Scientist: The target is a DUF86 domain-containing protein from Chloroflexota: MSNEFLDYVEDILDAMEKAEILLDGVTFDELVNDFRINFAVFRALEIVGEATKRLPMTLRDQYPDVPWKEMAGMRDRIIHGYDVVEYKIVWDTIKRRIPIVRPHIQQILEDYEGA

The starting binder is an antibody Fv: VH: EVQLQQSGAELVKPGASVKLSCTASGFSFKNNGSHWVKQRPEQGLEWIGRIIPVLGSTKYDPKFQGKATITADTSSNTAYLQLSSLTSEDTAVYYCARRYDFDYWGQGTTLTVSS VL: DIVLTQSQKFMSTSVGDRVSVTCKASQNIDDELAWYQQKPGQSPKALIYSASFRLSGVPDRFTGSGSGTDFTLTISNVQSEDLAEYFCQQDYSNPLTFGGGTKLEIK

A model of the two together, with the target as the first chain:
């Protein structure tokens, strides 16, 4: 059985960690107004979405506590209309959701370790 | 386990400088913000600023610009707070804390500025 | 600066009671409010983030509520070890600021 998808799982973890780093000590109004921050954070969340789409459904079915649909649709979740970013959704995703989800993603790597 | 161990109490004269330390263990020091908070009985808690060691990125409350300098040494997992041109207003307990959510705090360092 | 006002500087209660600590922000901060506990002689400890989300290891008797400008930390079934000072804190706008604190005494 090929485990090539593990690279995408690692990409998800890395992007999630970077998103948290980018907002450490950052306030909501700074996220909205500083493109050095919001461009980087947006890219990190896009990577989460794109890497999730590369994961086989059979893997996703094994981890039902992970919000795979929300992750795969990340760009649609954070962009309203054409190119309008929903900064509150970006903020809540990184500060509230990612800390809860990331351990479950890490568990995937641990489960397949040595396989 | 996550631990933040701060340096011992300091007694210094007005006009001097002091450098307080906060040594981390049990987590990735370089990937987590190190924050500094000042506590005085009548003024409560004041956020001074933070450093993100992997980025070398610092951020301060404007009130502490020129007073405080935050640095980090990733080889020793230690964050530093340097306070310059000390006055009696700098007499306080200083805490280090981890991450944007301040999920772990050091034990505090008492600084006394007295002639 | 966003000012966080904890109008009750001191509160007295009894074991088993329900007590509410309030925090009012000088402007809308959505749900970007945290609560901290500081027991005598100890460093602060985080209890609640994002107004209502309890950190791991924090007893269920601590609940946070509110949004916008008015926030409440409620302690149900107060225990003797809840003797502490309680602070709110916001990260909506720079600089990060804390409330003035509410000291809870247990009779």
């Amino acid at each position: 059985m090929s485990n090539e998808f593990l690279d995408y799982v690692e990409d998800i973890l890395d992007a999630m960690e970077k998103a948290e780093i980018l907002l450490d000590g950052v306030t909501f109004d700074e996220l909205v107004n500083d493109f050095r921050i919001n461009f980087a954070v947006f890219r990190a969340l896009e990577i989460v979405g794109e890497a999730t789409k590369r994961l086989p459904m059979t893997l996703r079915d094994q981890y039902p506590d992970v919000p795979w649909k929300e992750m795969a649709g990340m760009r649609d979740r954070i962009i309203h209309g054409y190119d309008v970013v929903e900064y509150k959704i970006v903020w809540d995703t990184i500060k509230r959701r990612i800390p809860i989800v990331r351990p479950h993603i890490q568990q995937i790597l641990e489960d397949y370790e040595g396989a | 386990e996550v631990q933040l161990q701060q340096s011992g109490a300091e007694l210094v004269k007005p006009g001097a400088s002091v450098k307080l330390s906060c040594t981390a263990s049990g987590f990735s020091f370089k990937n987590n913000g190190s924050h500094w908070v000042k506590q005085r009985p009548e003024q409560g808690l004041e956020w001074i600023g933070r450093i993100i060691p992997v980025l070398g990125s610092t951020k301060y409350d404007p009130k502490f610009q020129g007073k405080a300098t935050i640095t980090a040494d990733t080889s020793s997992n230690t964050a530093y707070l340097q306070l310059s041109s000390l006055t009696s207003e700098d007499t306080a307990v200083y805490y280090c804390a981890r991450r944007y959510d301040f999920d772990y705090w050091g034990q505090g360092t008492t600084l006394t500025v007295s002639s | 600066d966003i000012v966080l006002t904890q109008s009750q500087k001191f509160m007295s209660t009894s074991v088993g009671d329900r007590v509410s600590v309030t925090c009012k922000a000088s402007q809308n901060i959505d749900d970007e409010l945290a609560w901290y506990q500081q027991k005598p002689g100890q460093s602060p400890k985080a209890l609640i983030y994002s107004a209502s989300f309890r950190l791991s290891g924090v007893p269920d008797r601590f609940t946070g509520s509110g949004s916008g400008t008015d926030f409440t930390l409620t302690i149900s079934n107060v225990q003797s070890e809840d003797l502490a000072e309680y602070f709110c804190q916001q990260d909506y706008s720079n600089p990060l600021t804390f409330g003035g604190g509410t000291k809870l005494e247990i009779k």

How does it sit?

Colleague: Every structure and binding effect here is computed, not measured. H: and L: mark the binder's heavy and light chains, numbered sequentially rather than by an antibody scheme; target residues have no prefix.

The binder straddles the target's D24–T27 loop and neighbouring helices. H:G33, H:H35, H:R50 and H:Y100 all hydrogen-bond to D24, while H:V54 and H:L55 cover I21. The light chain meets the aromatic F28 and W91 and the basic K88, K95 and R96.

Scientist: The first round combines H:G33→H, H:R99→K and L:S50→Q. What happens?

Colleague: Originally, the glycine's backbone bonds to D24, the arginine forms a salt bridge with E20, and the serine grazes R96. Predicted affinity falls sharply. No reliable pose emerges, so contacts cannot apportion the blame.

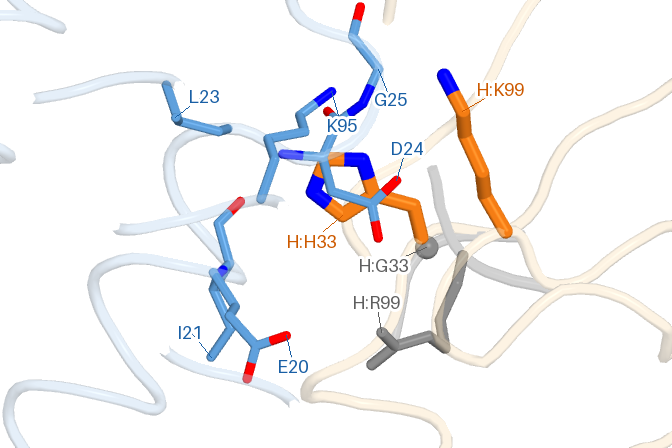
H:R99→K and H:G33→H overlaid on the earlier pose near E20 and D24, with old side chains gray, new ones orange and target residues blue. The close-ups each come from a single predicted structure, whose polar contacts are dashed; the text goes by what most predictions agree on, which may be fewer bonds.

Scientist: What about L:E32→D, L:F53→V and L:L96→V?

Colleague: L:E32 contacts K88 and W91 near the like-charged D92, L:F53 rests on R96, and L:L96 brushes T27. Predicted affinity hardly moves, so the baseline, our best design so far, stays. Aspartate keeps both partners and avoids D92, while L:V53 scarcely reaches R96; these effects may cancel.

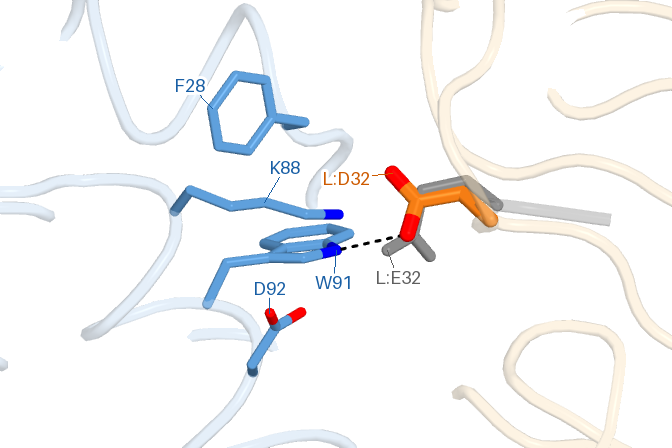
L:E32→D beside K88, W91 and D92.

Scientist: And H:G33→N, where the backbone bonds to D24?

Colleague: The modelled interface deteriorates. Asparagine bonds to the backbones of I21 and D24, but H:H35 and H:R50 lose their D24 bonds. A side chain here probably displaces the loop.

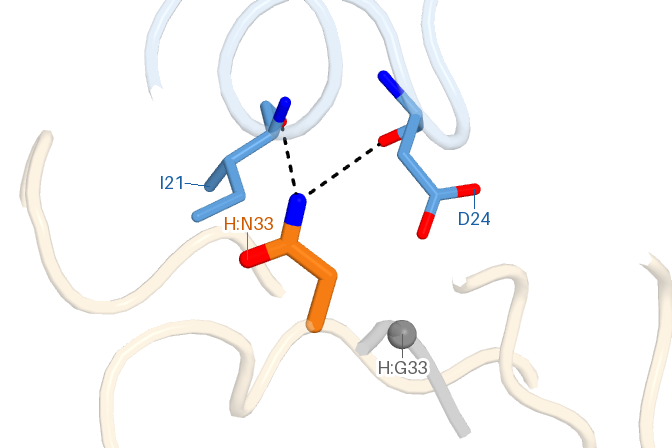
H:G33→N beside I21 and D24.

Scientist: What does L:D30→L do?

Colleague: The aspartate has no lasting target contact. Predicted affinity rises, and this becomes the baseline. Leucine lies against F28, probably helping by burying that ring's nonpolar surface.

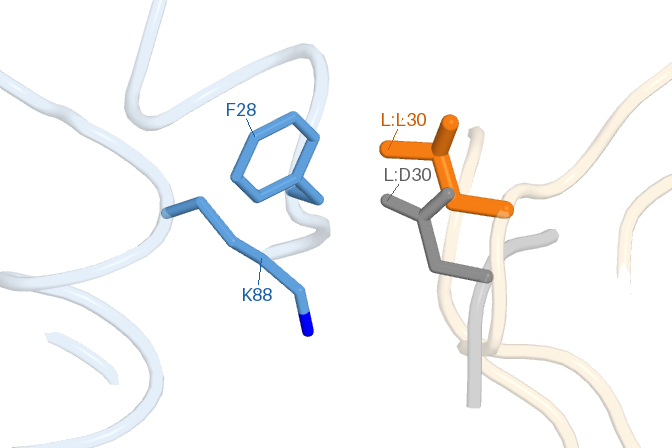
L:D30→L near F28 and K88.

Scientist: How about L:Y49→N, L:Y92→G and L:L96→K together?

Colleague: Framework residue L:Y49 leans on R96, L:Y92 covers F28 and makes backbone bonds with F28 and D29, and L:L96 brushes T27. Predicted affinity falls. Both tyrosines' packing and those backbone bonds disappear, while lysine only grazes G25. Glycine may loosen CDR-L3, though its effect isn't isolated.

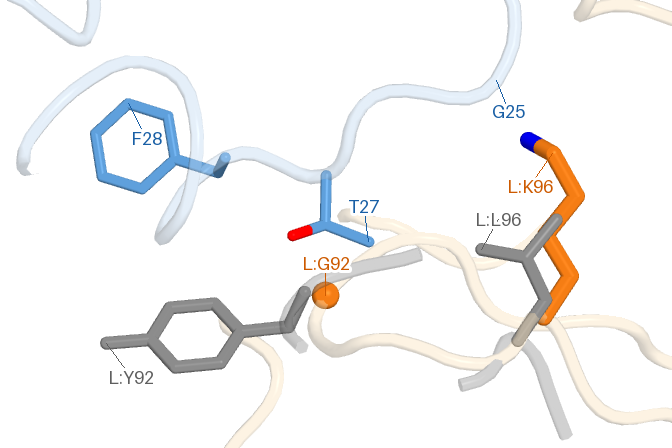
L:Y92→G and L:L96→K near G25, T27 and F28.

Scientist: And L:D91→N?

Colleague: This CDR-L3 aspartate pairs with K95 and bonds backbone to backbone with F28. The modelled interface deteriorates. The similarly sized asparagine keeps the backbone bond but loses the salt bridge, suggesting that K95 needs a negative partner.

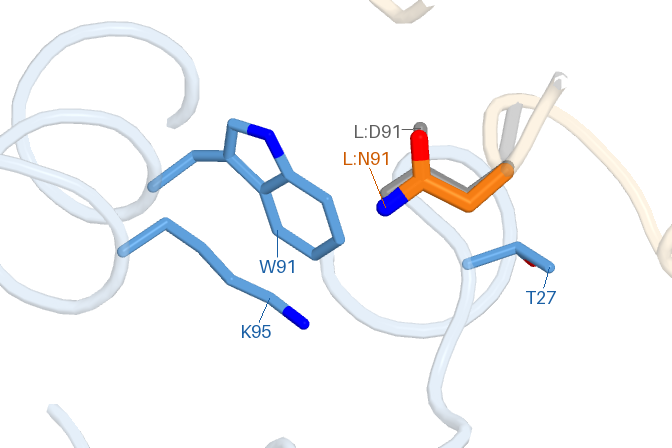
L:D91→N beside W91 and K95.

Scientist: What comes of L:L30→R, replacing the leucine against F28?

Colleague: Predicted affinity is about the same, and leucine stays. Arginine contacts F28 and V84, so its long hydrocarbon stem may substitute for leucine.

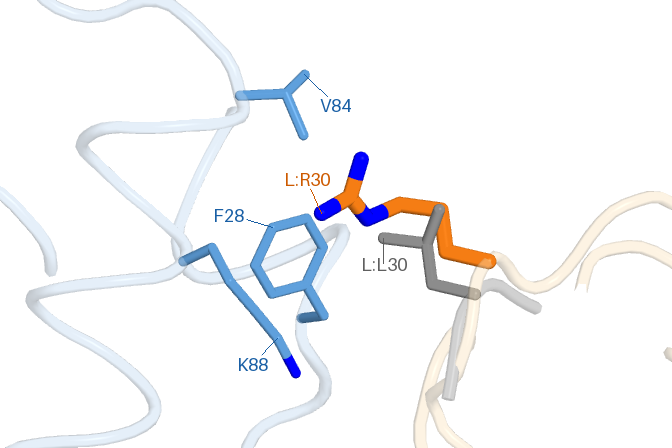
L:L30→R near F28, V84 and K88.

Scientist: And H:I52→V, in CDR-H2?

Colleague: Isoleucine sits against D24. The modelled interface holds steady, leaving the baseline as it is. Valine still reaches D24, so the extra carbon seems dispensable.

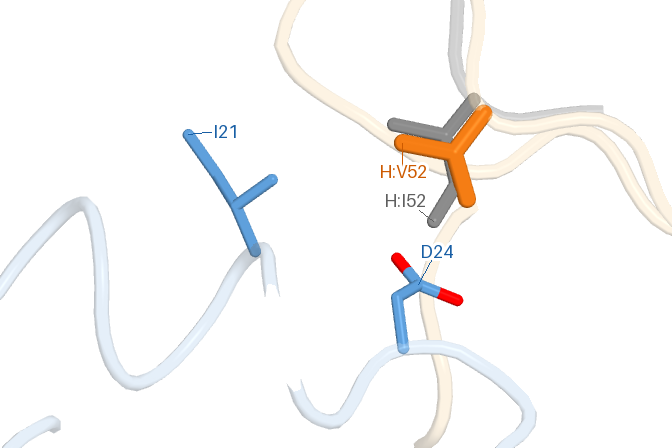
H:I52→V beside I21 and D24.

Scientist: What about H:R50→K?

Colleague: Arginine hydrogen-bonds to D24's backbone. With the replacement, predicted affinity falls. Lysine keeps that bond and touches G25, but the bridge between L:D91 and K95 disappears. Even a replacement that conserves charge may shift the other chain's fit.

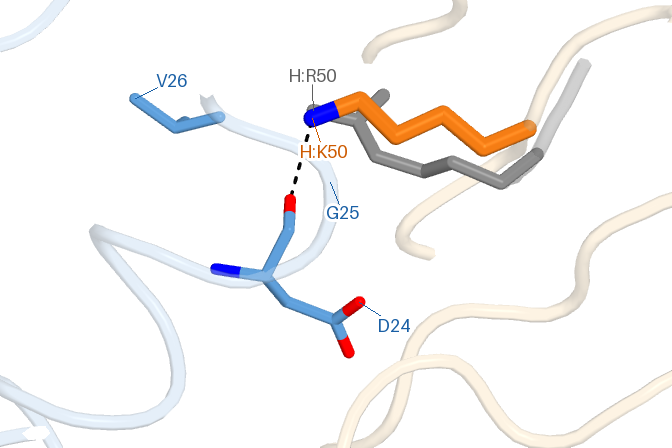
H:R50→K beside D24, G25 and V26.

Scientist: How does H:R99→V fare?

Colleague: This CDR-H3 arginine pairs with E20, although it lies near the positive R102. The modelled interface deteriorates severely, with no dependable pose to inspect. The earlier lysine combination also lacks one, so arginine's reach or shape may matter beyond its charge.

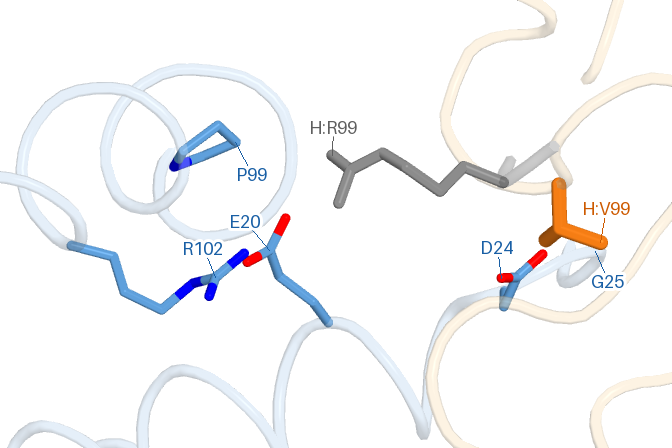
H:R99→V overlaid on the earlier pose near E20 and R102.

Scientist: Take H:N31→G, L:Y49→D and L:S93→R.

Colleague: H:N31 rests on I21 and L:Y49 on R96, while L:S93 skims T27 and D29. Predicted affinity falls. Arginine gains a salt bridge to D29, but packing on I21 and R96 thins, which plausibly outweighs it.

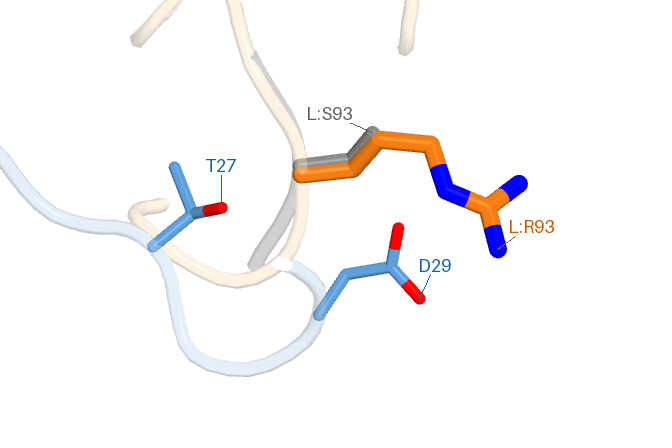
L:S93→R beside T27 and D29.

Scientist: What of H:I52→P, H:Y100→I and L:Y92→S?

Colleague: H:I52 touches D24, H:Y100 bonds to E20 and D24 and leans on K95, and L:Y92 holds F28 and D29. There is a large fall in predicted affinity. Without a trustworthy pose, I can only suspect that disturbing three contact loops together is too much.

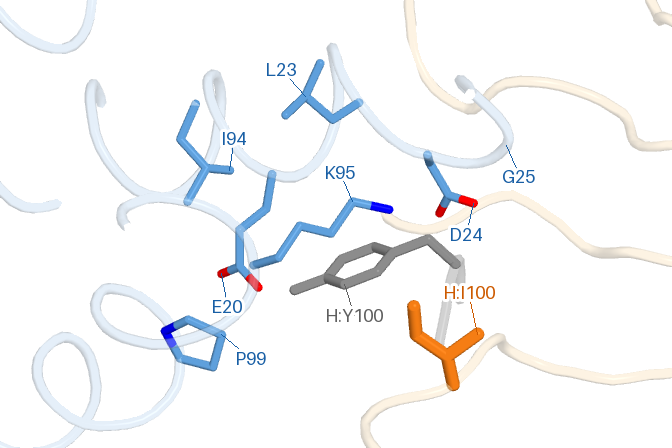
H:Y100→I overlaid on the earlier pose near E20, D24 and K95.

Scientist: And H:Y100→W alone, at that contact with E20, D24 and K95?

Colleague: Predicted affinity stays level, so tyrosine remains. Tryptophan preserves the packing and the backbone bond to D24 but drops the E20 bond, which therefore looks nonessential.

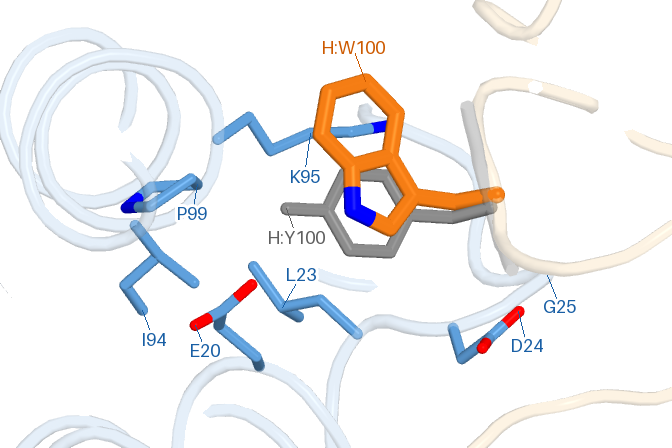
H:Y100→W among E20, D24 and K95.

Scientist: How about H:N31→E, L:F53→Y and L:L96→F?

Colleague: The old residues meet I21, R96 and, faintly, T27, respectively. The modelled interface neither improves nor deteriorates appreciably, and none is kept. Tyrosine adds a bond to R96 and phenylalanine covers G25 through T27, while glutamate scarcely reaches I21. Added contacts need not bring a net gain.

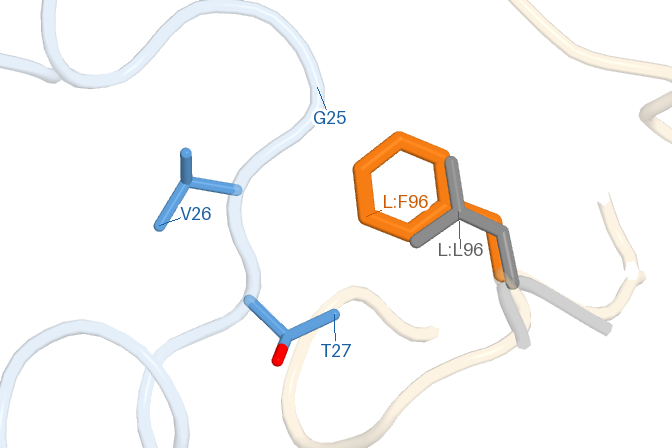
L:L96→F beside G25, V26 and T27.

Scientist: What happens with L:E32→Q?

Colleague: The glutamate bridges to K88 and bonds to W91, close to the acidic D92. The modelled interface improves, giving a new baseline. Glutamine gives up the salt bridge, keeps W91 and adds packing on F28. Relief of repulsion may help, but the earlier aspartate combination also avoids D92 without a gain, so the F28 contact may matter too.

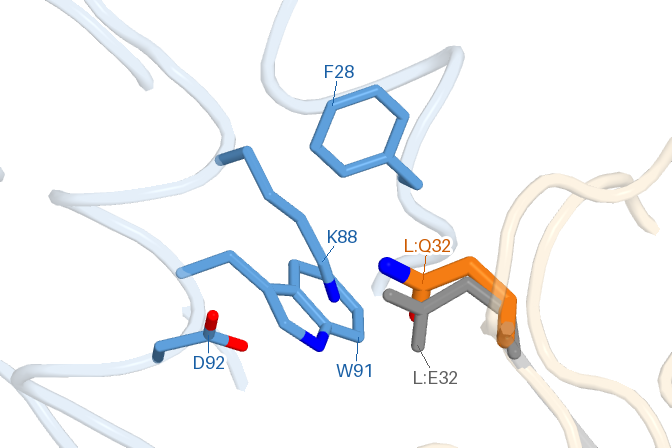
L:E32→Q among F28, K88, W91 and D92.

Scientist: And H:H35→R, replacing a hydrogen-bond partner of D24?

Colleague: Predicted affinity falls steeply. Despite its positive charge, arginine misses D24 and merely grazes G25, and H:R50 loses its D24 bond too. It is probably too long for this space.

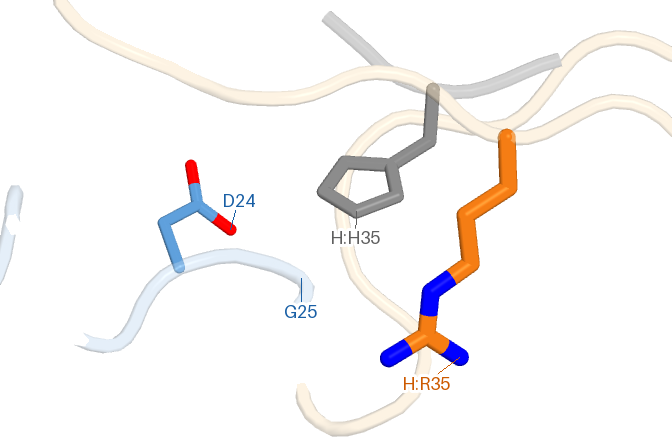
H:H35→R near D24 and G25.

Scientist: What about H:F29→I, H:I52→V and H:Y100→D?

Colleague: H:F29 has no stable target contact, H:I52 touches D24, and H:Y100 meets E20, D24 and K95. Predicted affinity rises, and all three enter the baseline. Aspartate bridges to K95 and bonds to G25's backbone, keeping its own backbone bond to D24 despite their like charges. H:I29 stays out of contact, H:V52 skims I21 and D24, H:L55 gains L22, and H:G33 loses its D24 bond. The new salt bridge is a plausible cause, but no round isolates it.

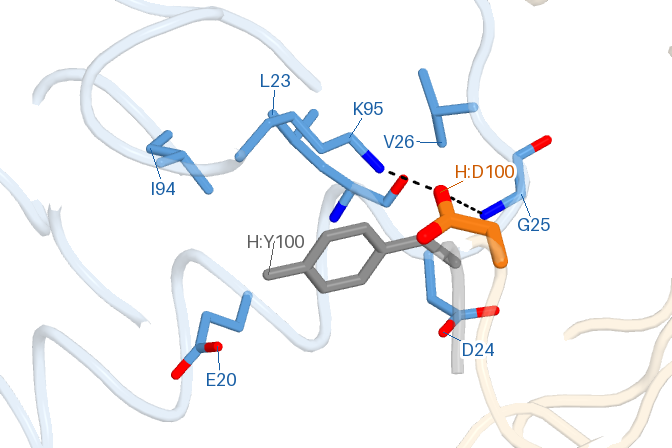
H:Y100→D among D24, G25 and K95.

Scientist: Which design is best overall?

Colleague: The one carrying L:D30→L, L:E32→Q, H:F29→I, H:I52→V and H:Y100→D. Its interface is confidently modelled, with predicted affinity far above the start: VH: EVQLQQSGAELVKPGASVKLSCTASGFSIKNNGSHWVKQRPEQGLEWIGRIVPVLGSTKYDPKFQGKATITADTSSNTAYLQLSSLTSEDTAVYYCARRDDFDYWGQGTTLTVSS VL: DIVLTQSQKFMSTSVGDRVSVTCKASQNILDQLAWYQQKPGQSPKALIYSASFRLSGVPDRFTGSGSGTDFTLTISNVQSEDLAEYFCQQDYSNPLTFGGGTKLEIK

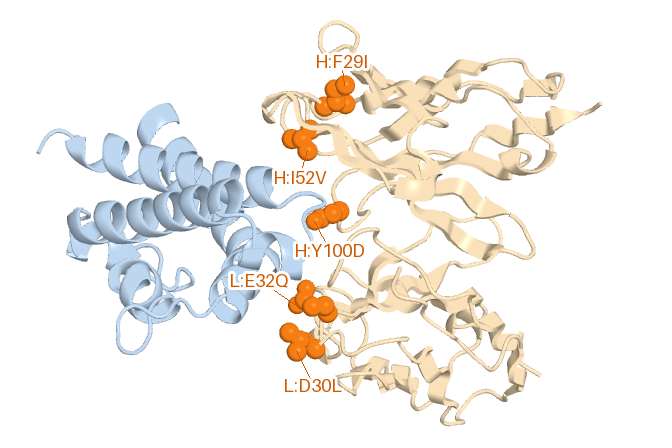
The whole final complex, with the target pale blue, the binder pale orange and side chains that differ from the start as orange spheres.

Scientist: So what does this target want from a binder?

Colleague: The predictions favor a close polar fit around D24, with histidine at H:35, arginine at H:50 and room left by glycine at H:33. They favor covering F28 and W91 with leucine or a long-stemmed side chain at L:30, neutral glutamine at L:32 and tyrosine at L:92, while nonpolar H:V54 and H:L55 cover I21. K95 appears to want an acidic partner, initially L:D91 and finally H:D100. Arginine is favored at H:99, although its E20 bridge is absent from the final model.

They argue against adding bulk at H:33 or H:35, leaving K95 unpaired, stripping away packing to gain a salt bridge, and assuming that lysine can stand in for arginine.